The target is an antibiotic biosynthesis monooxygenase from Actinomycetes.

Target sequence: MTVIYRVDKFVVPEQARDQFWTNVRWTHSVLRSQPGFLDDVLLEKQSGPGRFNIVTIVRWSSTDDLTAAGTAVEKAHHAAAFQPAEFFRSAGIEADLGNYIAAQP

Starting nanobody, numbered sequentially along the chain: QVKLEESGGGLVQAGGSLRLSCAASGSISSLVLMGWFRQAPGKEREFVADILLSNGSAYYADSVKGRFTIYRDNYKNTVYLQMNSLKPEDTAVYYCNAIDKKSRKEYWGQGTQVTVSS

Predicted starting complex, target first:
């Protein structure tokens, strides 16, 4: 079994922070209810020169569970007429999304 | 427009129990998540628990897990926080919070004081 790390990195402008976190709380509440959810970590940049100021990490027991959870979130967003890409564009939010596995250096 | 009204706070001895209630009114058909935060004097507001209204899936902060239980009524307009085995460090103002999927707005109650004496 290979644990999958979904890592989302964001540049969130100050004026968008409250709305961003509200959407994350909702989205992560759906993720937490899905099969294969292991845990999540929500991070704010404390210091450093990097451009991303918020990072969210979710661990999944399998790629299949990650994919099914993504479908559940898309369904919830669709039912609410919420389009994350449009929200990010209008709020000036940049996103870098990726799935990772633990490295064995 | 959503209004949240908390009740059930009070003074209780350590080891005791309280049940908080949060009643939502107004345009509540599109609420998706309701929960509780708390704030002790001089501290930042912290998450306690929330519940996904669609399926009742609950999530808890580590500090309250096993002692507190969040649940909802049959009409999904009221959530409860059953607080057992209370400790002095649970003393805080408890705020109800709700998220609306339609507006994606976050709503807050006025707070209810919980004081746990040693």
């Amino acid at each position: 079994m290979t644990v999958i790390y979904r890592v989302d990195k964001f540049v969130v402008p100050e004026q968008a922070r409250d709305q961003f976190w509200t959407n994350v709380r909702w989205t992560h509440s759906v993720l937490r209810s899905q099969p294969g959810f292991l845990d999540d970590v929500l991070l704010e940049k404390q210091s450093g020169p990097g451009r991303f100021n918020i990072v969210t990490i979710v661990r999944w027991s399998s790629t299949d569970d990650l994919t099914a959870a993504g479908t559940a979130v898309e369904k919830a967003h669709h039912a609410a007429a919420f389009q994350p890409a449009e929200f990010f564009r209008s709020a000036g939010i940049e996103a870098d999304l990726g799935n990772y596995i633990a490295a064995q250096p | 427009q959503v209004k949240l009204e908390e009740s059930g706070g009070g003074l209780v001895q350590a080891g005791g129990s309280l049940r908080l209630s949060c009643a939502a009114s107004g345009s509540i058909s599109s609420l998706v998540l309701m929960g509780w935060f708390r704030q002790a004097p001089g501290k930042e507001r912290e998450f306690v628990a929330d519940i996904l209204l669609s399926n009742g899936s609950a999530y808890y902060a580590d500090s309250v897990k096993g002692r507190f239980t969040i649940y909802r009524d049959n009409y999904k307009n009221t959530v409860y926080l059953q607080m057992n085995s209370l400790k002095p460090e649970d003393t805080a103002v408890y705020y109800c919070n709700a998220i609306d999927k339609k507006s994606r707005k976050e709503y807050w109650g006025q707070g209810t004081q919980v004081t746990v004496s040693s």

All structures and effects described here were computed, and none was measured.

The first mutation, S57Y in CDR2, was expected to enhance affinity. Serine had only grazed the target's Ser33, whereas tyrosine packed against Arg32 and Ser33 and hydrogen-bonded to the Arg32 backbone, probably because it had the reach that serine lacked. The binder's Asn55 also gained a hydrogen bond to Ser33. This mutant became the current lead.

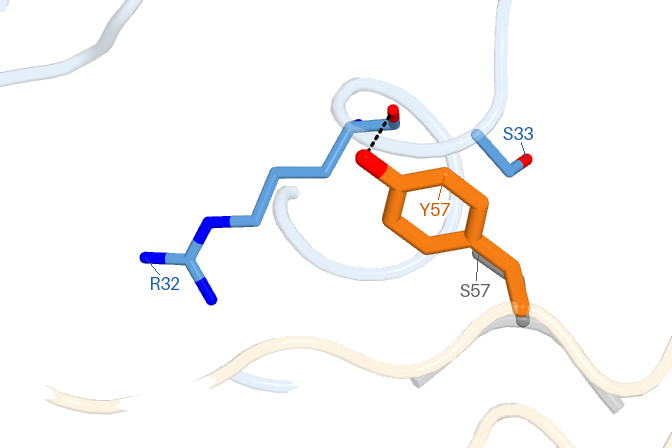
S57Y beside Arg32 and Ser33, with the old side chain gray, the new one orange and target residues blue. In every panel, a dashed line is a polar contact in that particular model; the text counts only contacts that most of the models share.

With K101M/R104M in CDR3, computed binding went up. Lys101 had rested on the target's Trp26 and Ala80, while Arg104 had touched Phe82 and hydrogen-bonded to the backbone of Ala80 and Ala81. Met101 now packed on Asn23, Trp26 and Phe82, and Met104 on Gln19, Phe82 and Phe87. Flexible, nonpolar chains plausibly suited this aromatic patch better than charged ones. Both were kept, though their separate contributions were unknown.

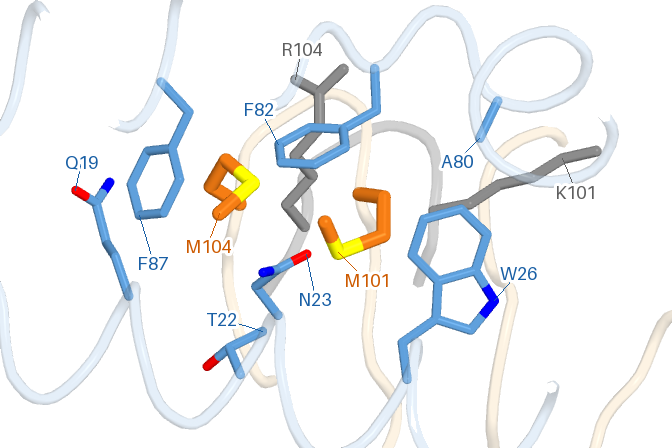
K101M/R104M near the target's Asn23, Trp26, Phe82 and Phe87.

I99E/M101N/M104Q was expected to reduce affinity greatly. The binder's Ile99 had packed against the target's Thr22 and Arg25, and the methionines against the aromatic patch. With all three polar, no reliable pose emerged, so a loss of hydrophobic packing could only be inferred.

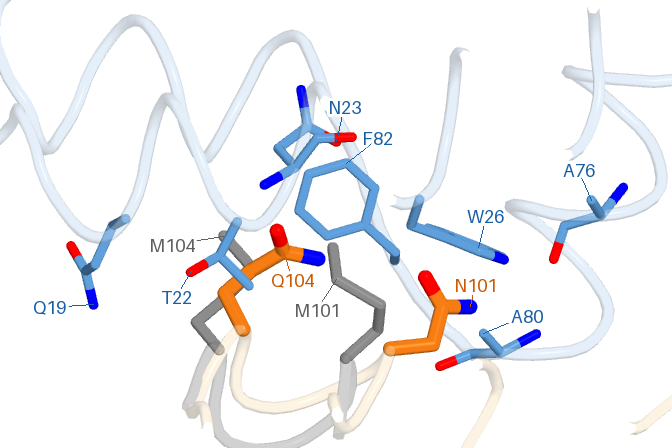
M101N/M104Q laid onto the earlier design's pose, near the target's Trp26 and Phe82.

L52I in CDR2 raised computed binding and was carried forward. Leucine had touched the target's Ser29 and Val30, while isoleucine touched Trp26 and Ser29. The binder's Leu33 also reached Trp26, although Asn55 lost its hydrogen bond. Branching nearer the backbone may have improved the fit around the tryptophan.

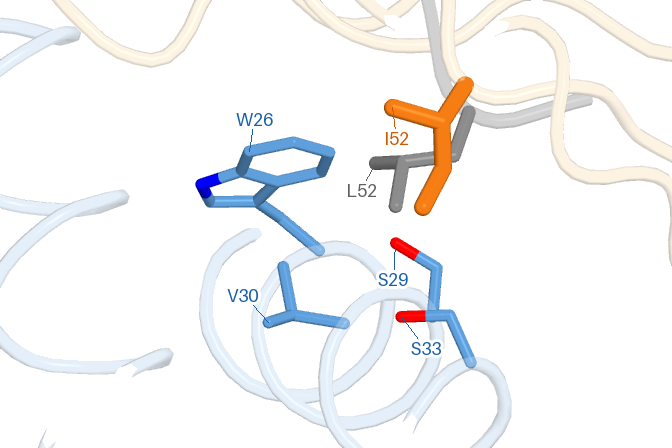
L52I with the target's Trp26, Ser29 and Val30.

Computed binding fell sharply with L33A in CDR1. Leucine had spanned the target's Arg25, Trp26 and Ser29, but alanine reached only Trp26. Neighbouring binder residues gained contacts while Ile99 lost Thr22, and the rearrangement apparently could not replace the missing bulk.

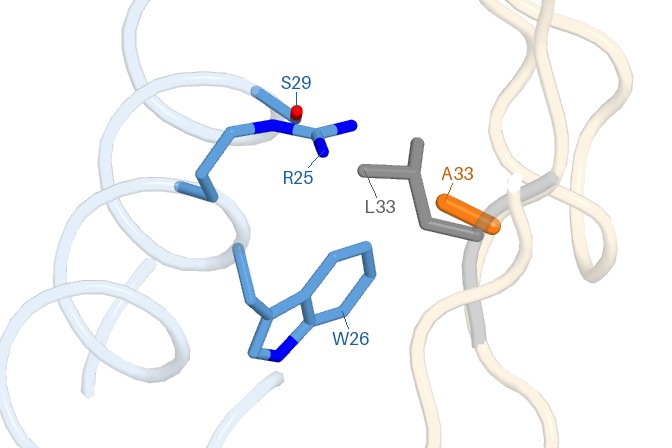
L33A facing the target's Arg25, Trp26 and Ser29.

D100E in CDR3 left predicted affinity essentially unchanged and was not adopted. Neither acid made steady contact with the target, so the extra methylene presumably had little to act on.

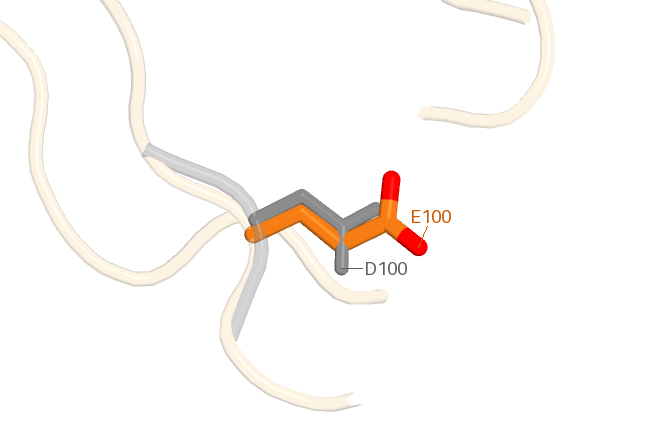
D100E, with no target residue close enough to be drawn.

The mutant Y57N was expected to reduce affinity. Asparagine still touched the target's Ser33 but lost both the packing on Arg32 and the hydrogen bond to its backbone. Like serine, it seemed too short for this site.

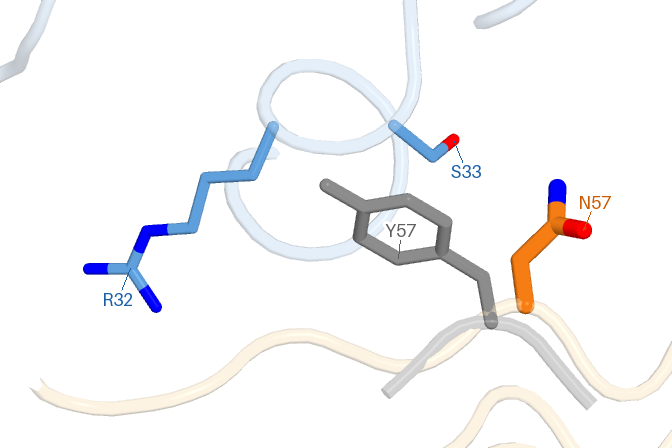
Y57N next to the target's Arg32 and Ser33.

For M101F, computed binding went down. Phenylalanine kept methionine's contacts with the target's Asn23, Trp26 and Phe82 and added His77 and Ala80, so the contacts did not explain the result. A rigid ring may have fitted less comfortably than a flexible chain.

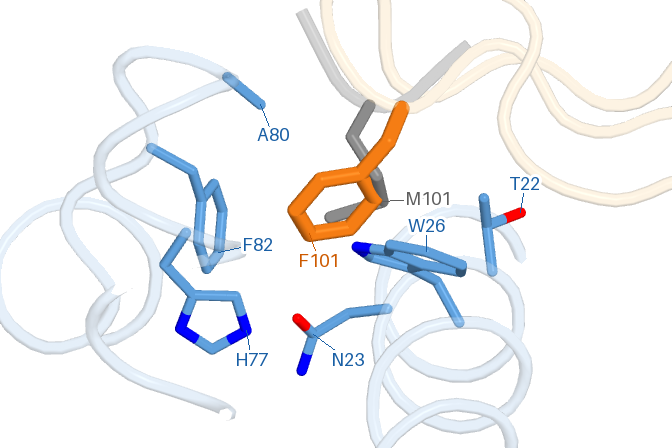
M101F among the target's Asn23, Trp26, His77, Ala80 and Phe82.

A large drop in predicted affinity followed I99Q/K105S in CDR3. Gln99 only brushed the target's Thr22, Arg25 and Trp26, without isoleucine's firm packing, and Ser105 gave up a marginal touch on Thr22. Arg25 also lost three binder partners: packing from the framework's Phe37, a salt bridge from Asp50 and a hydrogen bond from Asn97. Position 99 was the likelier cause, though it was not isolated here.

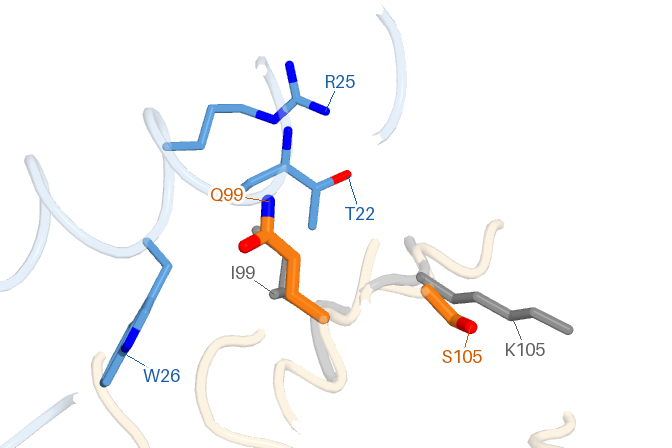
I99Q/K105S near the target's Thr22, Arg25 and Trp26.

I99F was expected to reduce affinity severely. No dependable pose was found in which to examine the new contacts. Since phenylalanine is also hydrophobic, the space against the target's Thr22 and Arg25 probably demanded isoleucine's size and shape as well.

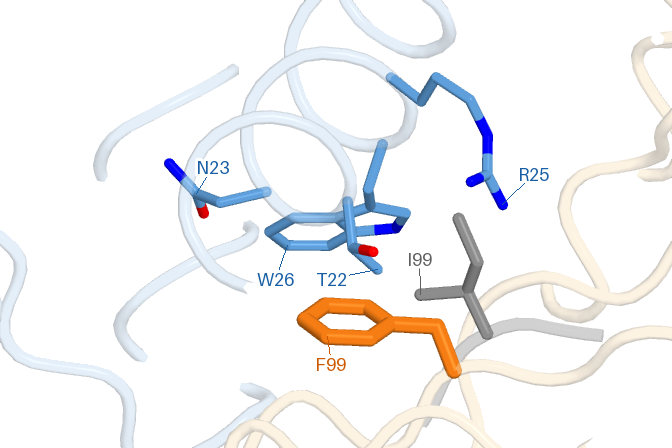
I99F with the target's Thr22, Asn23, Arg25 and Trp26.

Restoring three starting residues with I52L/Y57S/M101K sent computed binding far down. Leu52 exchanged the target's Trp26 for Val30, Ser57 lost Arg32, and Lys101 touched Trp26 and Ala80 but no longer Asn23 or Phe82. The binder's Leu33 also left Trp26. These losses agreed with the earlier gains, without showing which mattered most.

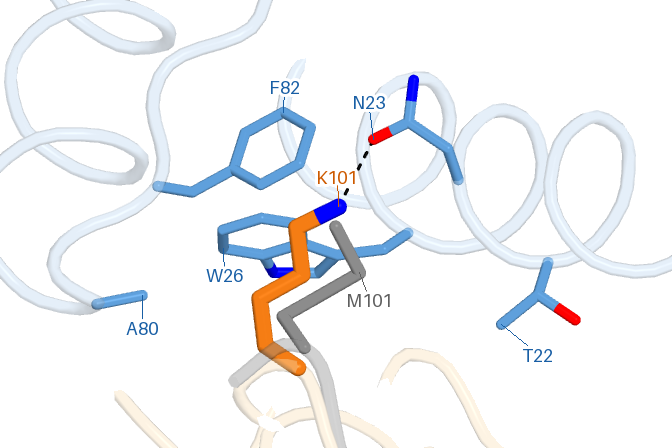
M101K beside the target's Asn23, Trp26, Ala80 and Phe82.

L33Q lowered computed binding. Glutamine stayed on the target's Trp26 and hydrogen-bonded to Ser29, but it no longer packed on Arg25, which also lost the binder's Phe37, Asp50 and Asn97. The new hydrogen bond appeared to be poor compensation for disturbing the arginine's surroundings.

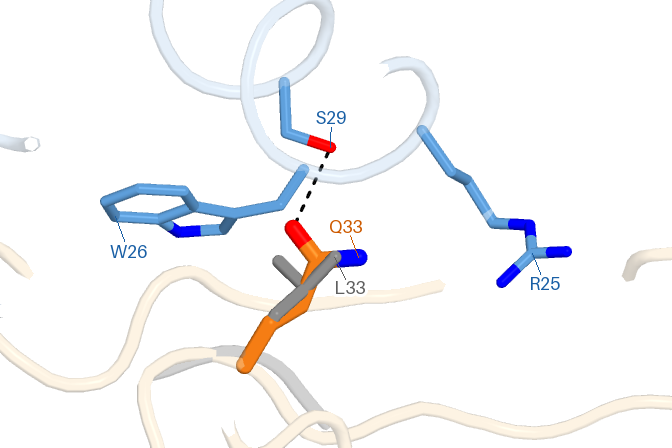
L33Q against the target's Arg25, Trp26 and Ser29.

The pair L33V/Y57P was expected to reduce affinity substantially. Val33 retained only the target's Trp26, as alanine had, and Pro57 only Ser33, as asparagine had. The binder's Asp50 lost its salt bridge to Arg25, and Ile99 and Glu106 came off Thr22. Both shorter side chains may have contributed.

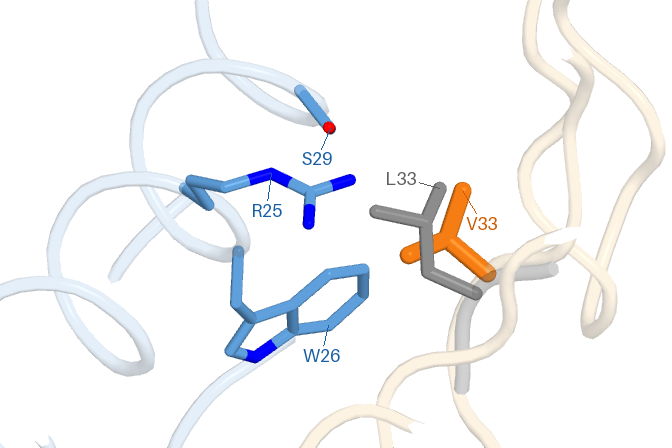
L33V near the target's Arg25, Trp26 and Ser29.

With V32D/L33Q/I99V, computed binding dropped steeply. In CDR1, Asp32 left the target's Trp26 and merely skimmed Ala80, while Gln33 held only Trp26. Val99 kept Thr22 but lost Arg25. The whole pose shifted, taking the binder's Tyr57 off Arg32, which suggested that these nonpolar residues together helped seat the nanobody.

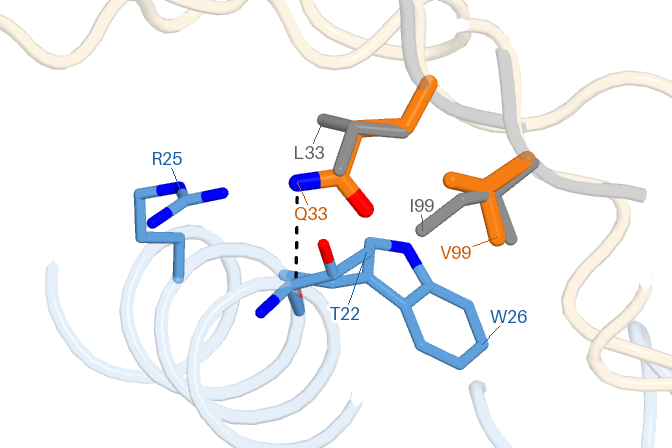
L33Q/I99V near the target's Thr22, Arg25 and Trp26, with the old binder laid onto the new pose.

N97R in CDR3 was expected to reduce affinity. Asparagine had hydrogen-bonded to the target's Arg25, whereas arginine placed a second positive charge beside it. Repulsion and crowding probably explained why the binder's Phe37 and Asp50 also lost Arg25, and Ile99 lost Thr22.

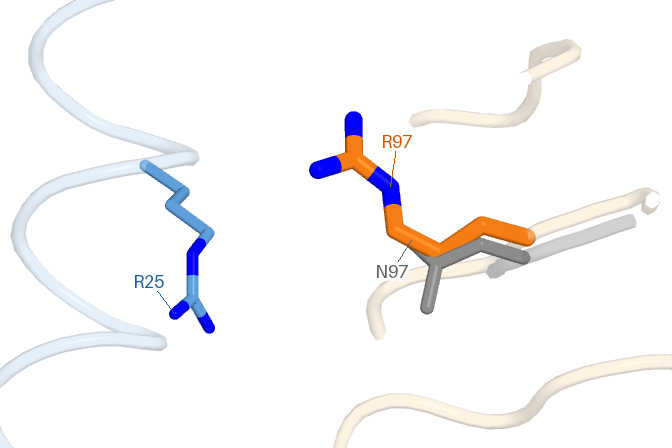
N97R beside the target's Arg25.

Y57S/M101K/M104P brought a large fall in computed binding. Ser57 again lost the target's Arg32, and Lys101 lost Asn23 and Phe82. Pro104 packed on Thr22, Asn23 and Phe82, giving up methionine's contacts with Gln19 and Phe87. The binder's Ile52 left Trp26, though Asp50 gained a salt bridge to Arg32 and Ser103 a backbone hydrogen bond to Gln19. The two reversions obscured proline's own effect.

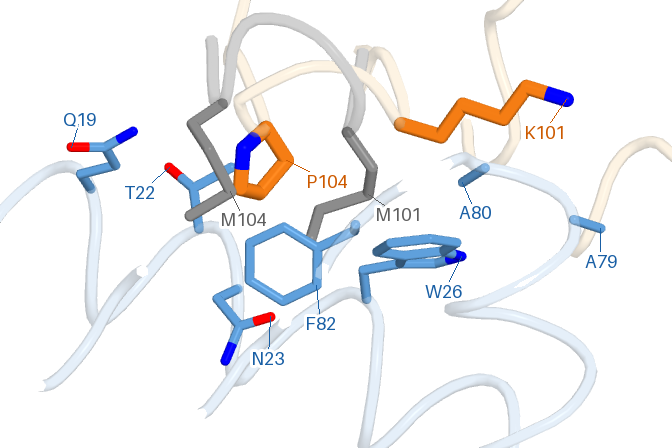
M101K/M104P near the target's Gln19, Thr22, Asn23, Trp26 and Phe82.

Predicted affinity was far lower for D50E/I99E. Glu50 in CDR2 kept aspartate's salt bridge to the target's Arg25 and added one to Arg32. Glu99 preserved isoleucine's packing and also paired with Arg25, while the binder's Leu33 lost Trp26. The contacts alone did not account for so large a loss, but burying charged groups can cost more in shed water than salt bridges repay.

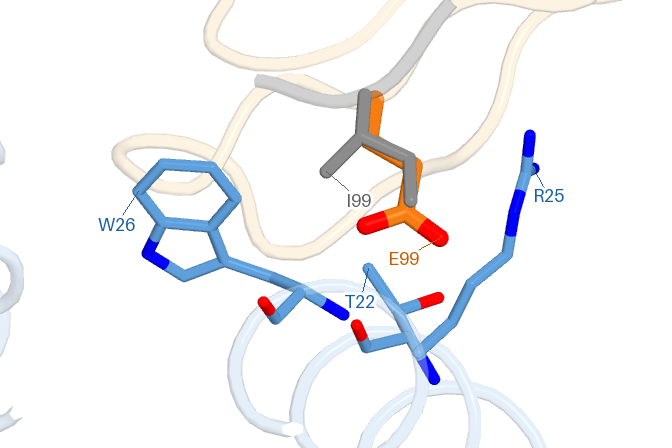
I99E with the target's Thr22, Arg25 and Trp26.

D100E/M104P/E106A in CDR3 was expected to enhance affinity, and it became the current lead. Pro104 kept methionine's contacts with the target's Gln19, Phe82 and Phe87 and added Thr22. Glu100 and Ala106 only grazed Thr22, and Glu106's salt bridge to Arg25 was gone. The binder's Met101 gained Ala80, and the Ser103 backbone hydrogen-bonded to Gln19. Proline may have steadied the loop, and D100E alone had been neutral, but no single mutation could be credited.

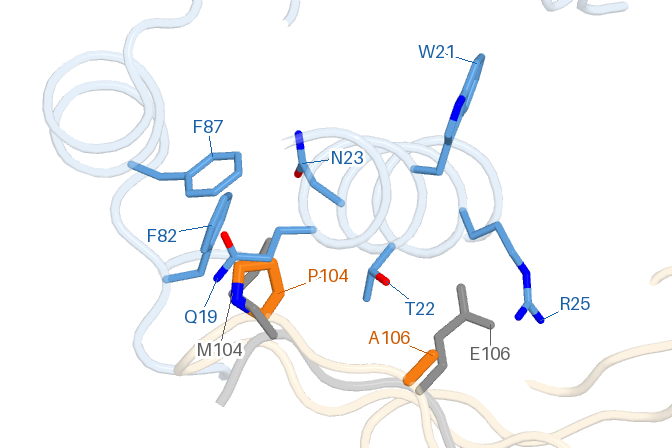
M104P/E106A near the target's Gln19, Thr22, Arg25, Phe82 and Phe87.

Computed binding went down with V32D/S103T. Asp32 still packed on the target's Trp26, but put a charge where valine had offered a nonpolar surface. Thr103 lost serine's backbone hydrogen bond to Gln19 and made only faint contact there. Either change could have been responsible.

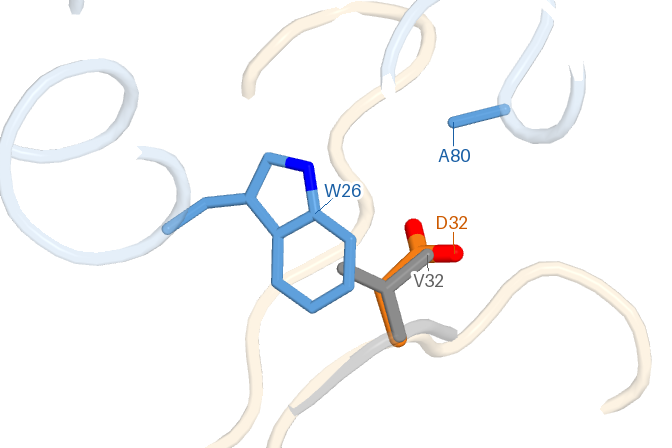
V32D beside the target's Trp26 and Ala80.

The best design overall carried L52I/S57Y/D100E/K101M/R104P/E106A relative to the start. Its predicted affinity was far higher, and its interface was modelled with confidence.

Final sequence: QVKLEESGGGLVQAGGSLRLSCAASGSISSLVLMGWFRQAPGKEREFVADIILSNGYAYYADSVKGRFTIYRDNYKNTVYLQMNSLKPEDTAVYYCNAIEMKSPKAYWGQGTQVTVSS

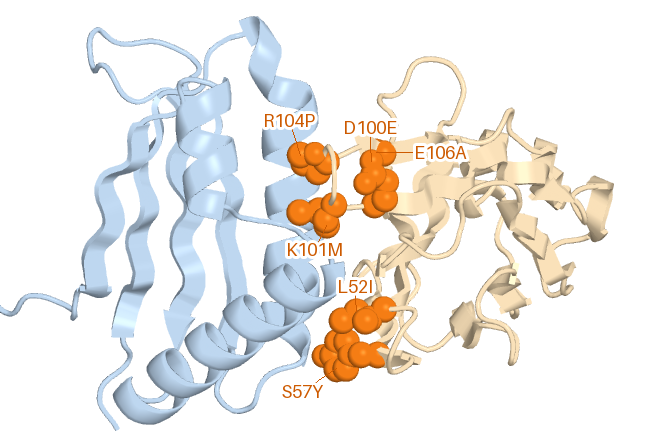
The whole final complex, with the target pale blue, the binder pale orange and side chains that differ from the start as orange spheres.

The predictions favored a binder that covered the target's helical face with closely fitted nonpolar side chains. Val32, Leu33, Ile52 and Met101 surrounded the target's Trp26, and position 33 did better with leucine than with smaller or polar residues. Ile99 lay against the target's Thr22 and Arg25, and every mutant that replaced it fared much worse. The binder's Phe37 and neutral Asn97 also held Arg25.

At one edge, the models preferred the reach of Tyr57, which joined Tyr59 on the target's Arg32. At the other, they favored flexible methionine at 101 and proline or methionine at 104 against the target's Phe82 and Phe87, with the Ser103 backbone bonded to Gln19.

The predictions argued against shortening residues 33 or 57, placing phenylalanine at 99 or 101, putting positive charge beside the target's Arg25, and trading nonpolar packing for polar groups, even where new hydrogen bonds or salt bridges formed.